# Side-chain replacements in a minibinder against ribosomal protein uS9

The binder covers two kinds of surface on the small ribosomal subunit protein uS9 from Geotalea uraniireducens. One is a set of strands displaying aromatic and basic side chains. The other is a long C-terminal loop, rich in lysine and arginine and punctuated by aromatic rings.

Target sequence: MAAASFYGTGKRKSSIARVWLKPGTGVITVNHKTLDEYFGRETSKMVVKQPLELTENMGKFDIYVTVCGGGDSGQAGAIKHGITKALLEVDAALRGTLKKAGFVTRDSRIKERKKYGKKAARASFQFSKR

Starting binder, a helical design of 88 residues: GPEEEHSVENMSEEERRRWVVSILEDLYEDDGAELLSDEQVSFLLRFLKTDEAFDEFMRLLTSEEGREEFYEGFYEQFEEDQRRRRRQ

Folding the sequences together gives this model.
Amino acid sequence: MAAASFYGTGKRKSSIARVWLKPGTGVITVNHKTLDEYFGRETSKMVVKQPLELTENMGKFDIYVTVCGGGDSGQAGAIKHGITKALLEVDAALRGTLKKAGFVTRDSRIKERKKYGKKAARASFQFSKR
Amino acid sequence: GPEEEHSVENMSEEERRRWVVSILEDLYEDDGAELLSDEQVSFLLRFLKTDEAFDEFMRLLTSEEGREEFYEGFYEQFEEDQRRRRRQ
Repeated sequence: MAAASFYGTGKRKSSIARVWLKPGTGVITVNHKTLDEYFGRETSKMVVKQPLELTENMGKFDIYVTVCGGGDSGQAGAIKHGITKALLEVDAALRGTLKKAGFVTRDSRIKERKKYGKKAARASFQFSKR
Repeated sequence: GPEEEHSVENMSEEERRRWVVSILEDLYEDDGAELLSDEQVSFLLRFLKTDEAFDEFMRLLTSEEGREEFYEGFYEQFEEDQRRRRRQ
């Protein structure tokens, strides 16, 4: 039986996280460092672990994260959000528990839509094909 | 590149698509950005094949200015690609 991989992305303020979960032994890697190496603050590490602790999944998954933008607390929140979404891919039955704790929330109401992408004279963005 | 289990270069297009769609959905929900069509996502994925490209993509999206640059440039490049395809 092939091991499954589960995906999530999270966002908190100016922070965006990309999360990959797979069955494992509890290793959490953030931007090529261990969780302890990446976050100096204990509260940030606790925030990242919250969805795993809540669902009794500590030690069951290896988690790989890349995160950018914002500061320490924003990044921890983005990772928490991403892990939560990935756990819903693992087991949709967890939704009730995670939602009751406020981790799933879609409570960001958008007052008005932003209209990106209007035509402009400058063509400033392009990814490299390399 | 280095041999890493969690490298974008070792992911299928479908796996990379899941990440890209998830990021775009977050922008839709939090920042009000428009969602991209399946065809637009497929076009974007042609440029997101390395860790460096994904990192740049994510970093660009962390600010309002970067989001504006991304979408303006993306739509322009997508439309040009569509014109090129129609000549064929």

All structures and outcomes here are computational predictions, not experimental measurements. Each variant is compared with the template, meaning the best design up to that point.

## 1. L48D

The replacement L48D is disfavored by the calculation. The binder's Leu48 sits in a loop without a lasting target contact, and the variant cannot be placed reliably on the target. A charge here may disturb the binder's own fold, though the contacts cannot show this.

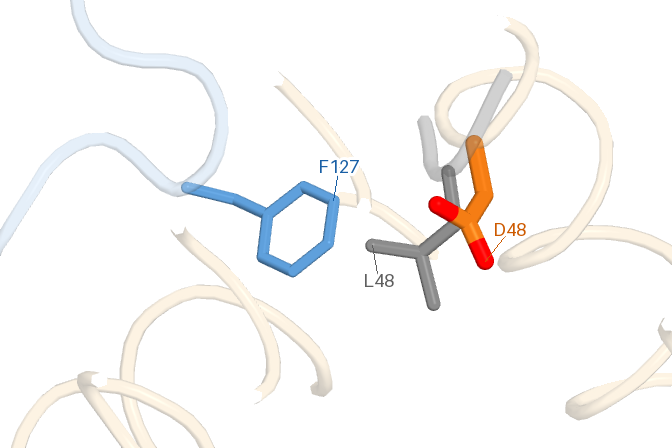
L48D near target Phe127, with the old side chain in gray, the new one in orange and the target in blue. Here and below, any dashes link polar atoms that lie close in one sampled model; the text counts only contacts that most of the models share.

## 2. T62Y

With T62Y, computed binding is essentially unchanged. In the binder's fourth helix, Thr62 rests against target Ile16, Cys68 and Gly69. The larger tyrosine reaches target Thr9 and Lys11 instead, while binder Ser22, Asp26 and Leu27 lose contacts with those same residues. Gains and losses appear to cancel, and the template keeps threonine.

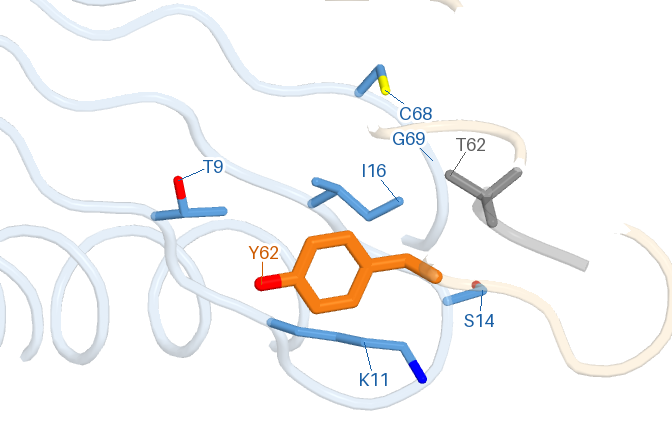
T62Y with target Thr9, Lys11, Ile16, Cys68 and Gly69.

## 3. T62V and Y71F

Computed binding goes down when T62V is combined with Y71F. Each replacement removes a hydroxyl, one beside target Ile16 and the other in the fifth helix, where binder Tyr71 meets target Tyr116. No dependable model of the complex emerges, and neither replacement can be blamed alone.

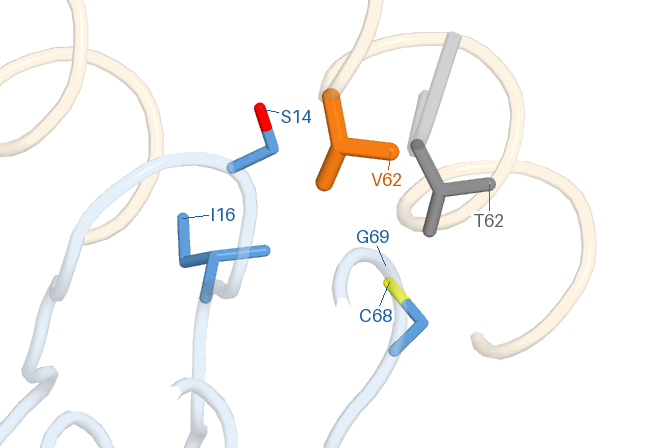
T62V among target Ser14, Ile16, Cys68 and Gly69.

## 4. F54P

F54P is strongly disfavored by the calculation. Phe54, in the binder's fourth helix, lies against target Arg18, whose flat, charged end suits an aromatic partner. Proline removes the aromatic ring and can strain a helix. Either could matter, but the variant's placement is too uncertain to tell.

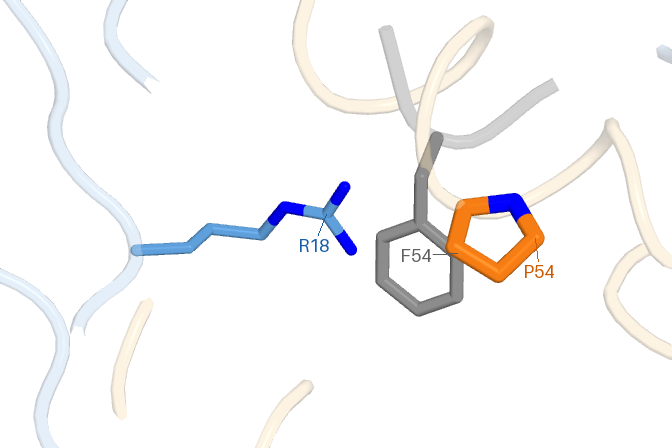
F54P beside target Arg18.

## 5. W19M

With W19M, computed binding goes up sharply. In the binder's second helix, Trp19 touches target Tyr7, Thr9, Arg18 and Trp20, and methionine keeps all of these except Thr9. Its slim, flexible chain may fit between the bulky target residues more easily than a rigid indole.

Elsewhere, binder Pro2 and Glu3 gain contacts with target Tyr64 and His32, respectively, while binder Glu15 leaves target Tyr7 and binder Glu69 loses its salt bridge to target Arg122. This variant becomes the template.

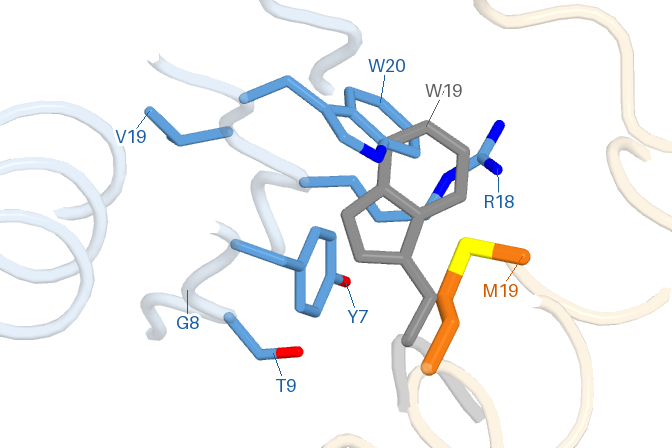
W19M with target Tyr7, Thr9, Arg18 and Trp20.

## 6. E52R and Y75M

Together, E52R and Y75M are disfavored by the calculation. Binder Glu52, in the fourth helix, grazes target Lys129, while Tyr75, in the fifth, leans on target Tyr116 and Lys118. Neither new side chain holds a contact. The cost could come from reversing a charge near a basic loop, losing the ring, or both.

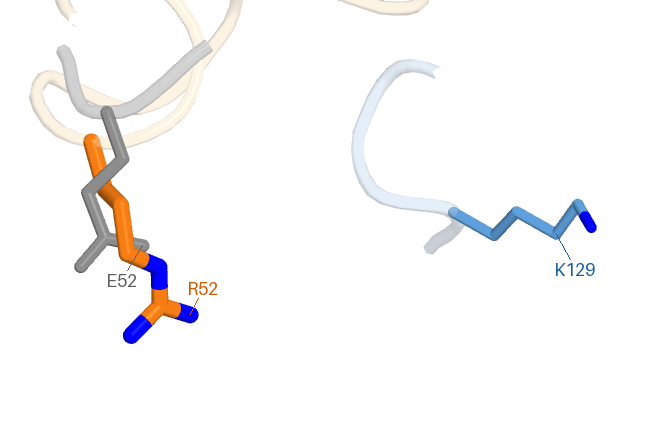
E52R near target Lys129.

## 7. F70W and G73L

Pairing F70W with G73L sends computed binding far down. In the binder's fifth helix, Phe70 meets target Phe125, and Gly73 skims target Ala121 and Ala123. Neither larger residue finds a steady partner, and binder Leu44 and Phe47 also lose target Phe125. The added bulk plausibly disrupts the hydrophobic cluster around that ring.

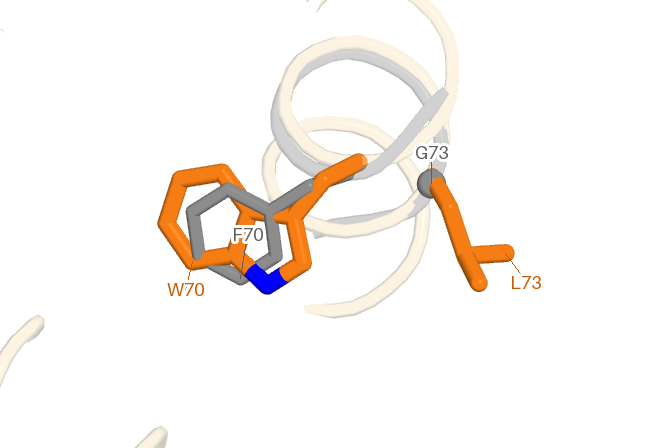
F70W and G73L, with the old binder laid onto the new pose and no target residue close enough to draw.

## 8. H6F

H6F leaves computed binding about level. His6, in the binder's first helix, sits against target Trp20 and Tyr64. Phenylalanine keeps both and adds target Lys22, suggesting that either flat ring serves this aromatic patch. The template retains histidine.

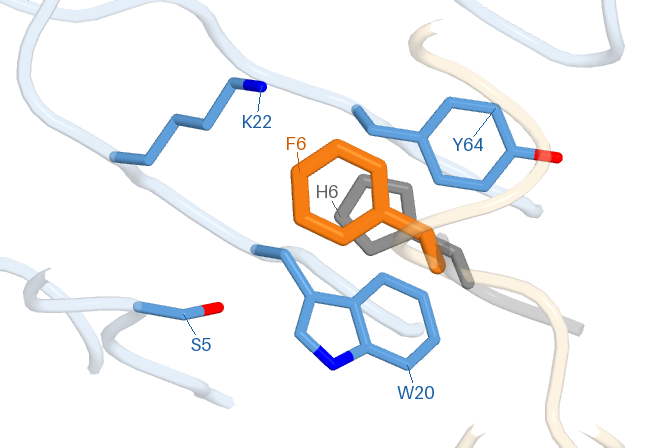
H6F with target Trp20, Lys22 and Tyr64.

## 9. E34P

E34P is heavily disfavored by the calculation. From a binder loop, Glu34 forms a salt bridge with target Lys115, whereas proline touches target Tyr116. Also lost are binder Tyr28's backbone hydrogen bond to target Arg113 and binder Asp31's salt bridge to target Lys11. Proline may both remove a useful charge and distort the neighboring backbone.

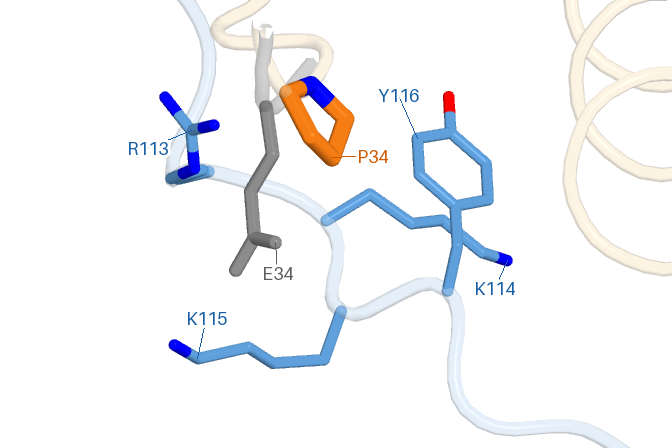
E34P alongside target Arg113, Lys114, Lys115 and Tyr116.

## 10. E15L

With E15L, computed binding goes down steeply. Neither side chain at this second-helix position holds on to the target, so local contacts do not explain the result. Farther away, binder Leu44, Phe47 and Phe70 all lose target Phe125, which suggests an indirect effect.

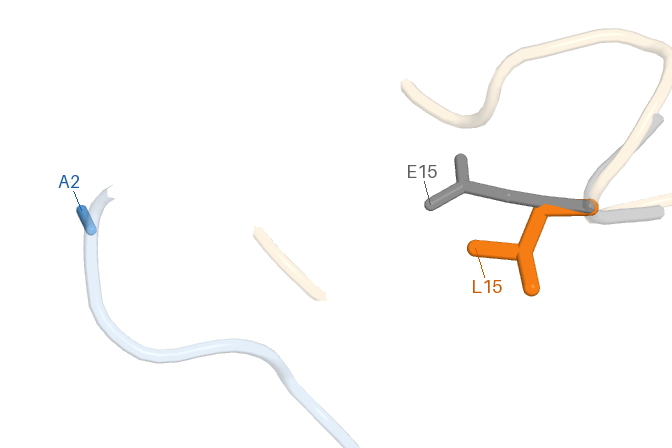
E15L near target Ala2.

## 11. F54W

The F54W variant is disfavored by the calculation. Tryptophan still lies against target Arg18, but binder Ser22, Asp26 and Leu44 lose their packing with target Tyr7, Thr9 and Phe125, respectively. The larger ring may preserve its own contact while displacing others. Phenylalanine, preferred over both proline and tryptophan, stays.

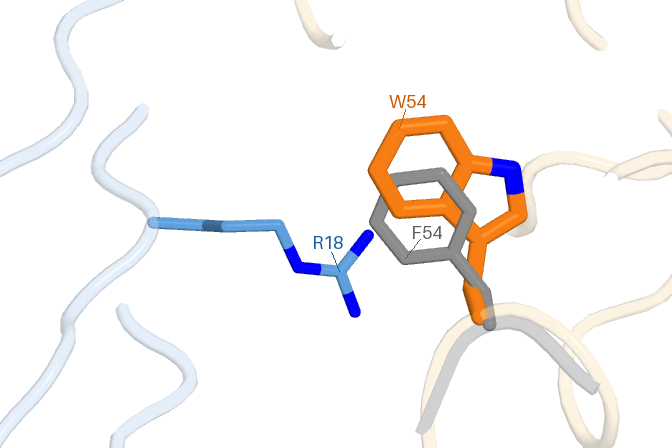
F54W beside target Arg18.

## 12. Q77W

After Q77W, computed binding goes down. Gln77, in the binder's fifth helix, only brushes target Phe125. Tryptophan makes no lasting contact, and binder Leu44 and Phe47 lose their hold on that target ring. Placing an aromatic residue near another does not guarantee that they pack.

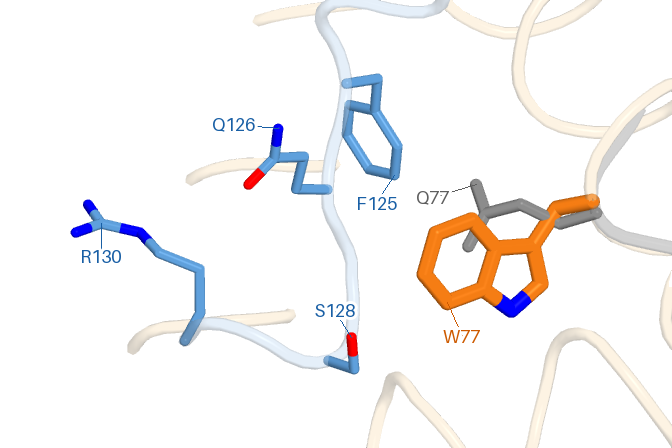
Q77W with target Phe125, Gln126, Ser128 and Arg130.

## 13. E3V and E52Q

The variant carrying E3V and E52Q is disfavored by the calculation. Glu3, in the binder's first helix, hydrogen-bonds to target His32, which a valine side chain cannot do, and neighboring Pro2 loses target Tyr64. Binder Gln52 gives up a faint contact with target Lys129. Both replacements remove negative charge against a basic target, but their effects cannot be separated.

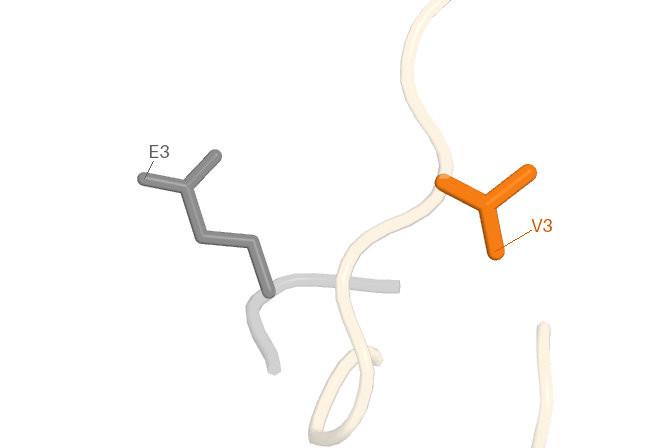
E3V, with the old binder laid onto the new pose and no target residue close enough to draw.

## 14. L61K and E79K

Combining L61K with E79K brings computed binding down by a wide margin. In the binder's fourth helix, position 61 remains at the edge of target Ile16. In the fifth, position 79 trades a glancing contact with target Lys118 for one with Gly117. Meanwhile, binder Met19 loses target Arg18, and binder Ser22 loses target Tyr7 and Thr9. Extra positive charge probably suits this surface poorly.

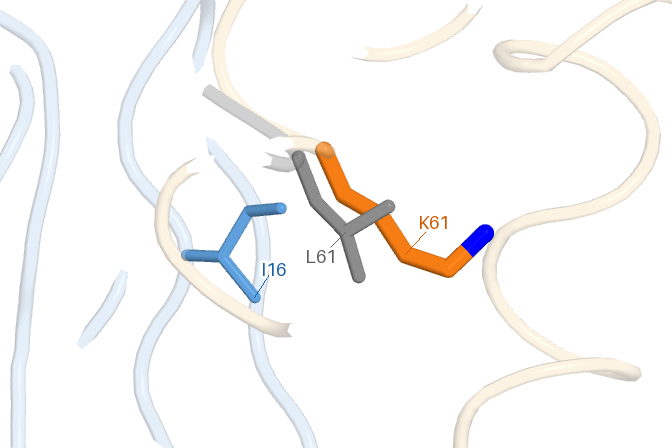
L61K near target Ile16.

## 15. D30E and D31E

The pair D30E and D31E is favored by the calculation. Both replacements keep the charge and add a methylene at the end of the binder's second helix. Position 30 stays against target Lys11, while its salt bridge with target Arg106 becomes a packing contact. Binder Glu31 keeps the salt bridge to target Lys11 and adds both a salt bridge and a backbone hydrogen bond to target Lys114.

Longer reach plausibly helps link the target's strand and loop, although neither replacement is tested alone. Both join W19M in the template.

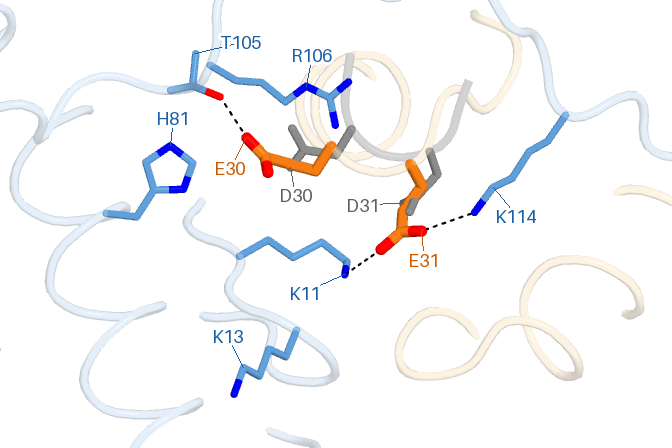
D30E and D31E with target Lys11, His81, Arg106 and Lys114.

## 16. D26V

D26V makes computed binding go up. In the binder's second helix, Asp26 touches target Thr9 and forms a salt bridge with target Lys85. Valine nestles against target Thr9 and Lys11, while binder Glu29 takes over the salt bridge, though binder Glu31 loses its backbone hydrogen bond to target Lys114. A small nonpolar group may suit the threonine methyl and the lysine's hydrocarbon stem, especially when a neighbor supplies the charge. The replacement is kept.

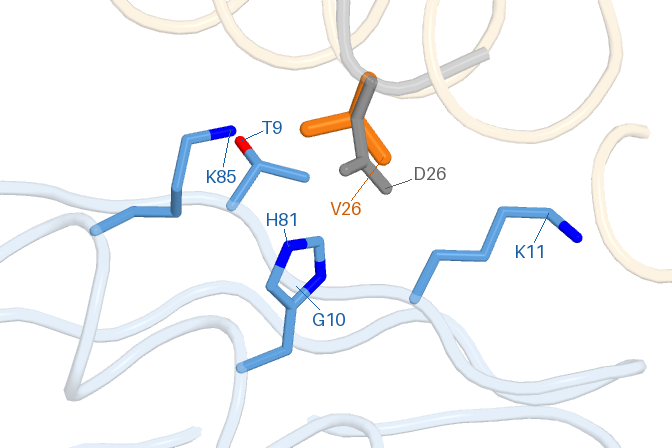
D26V with target Thr9, Lys11, His81 and Lys85.

## The resulting design

The best design carries W19M, D26V, D30E and D31E, and the calculation strongly favors it over the starting binder.

Final sequence: GPEEEHSVENMSEEERRRMVVSILEVLYEEEGAELLSDEQVSFLLRFLKTDEAFDEFMRLLTSEEGREEFYEGFYEQFEEDQRRRRRQ

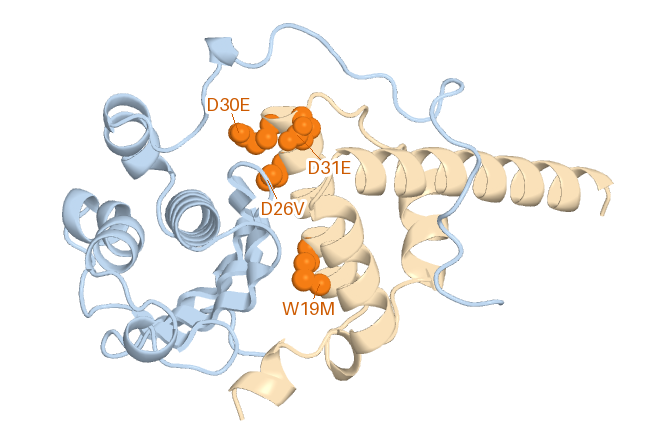
The whole final complex, with the target in pale blue, the binder in pale orange and the side chains that differ from the start as orange spheres.

## What this target wants from a binder

Against the target's strands, the predictions favor well-fitted nonpolar side chains: flexible methionine at binder position 19, compact valine at 26 and phenylalanine at 54. Either histidine or phenylalanine serves at position 6.

For target Lys11, Lys85, Arg109 and Lys114, they favor acidic partners with enough reach, supplied by glutamates at binder positions 29 to 31. They also favor keeping binder Glu15 and Glu34.

Along the target's C-terminal loop, the favored design gathers binder Leu44, Phe47 and Phe70 around target Phe125, sets binder Glu64 and Tyr71 against target Tyr116, and holds target Arg113 through the backbone of binder Tyr28. Losses at target Phe125 or Arg113 recur among disfavored variants.

The predictions argue against proline at binder positions 34 and 54, aspartate at 48, and tryptophan at 54 or 77. They also caution against added positive charge and against extra bulk at 70 and 73, although that evidence comes only from paired replacements.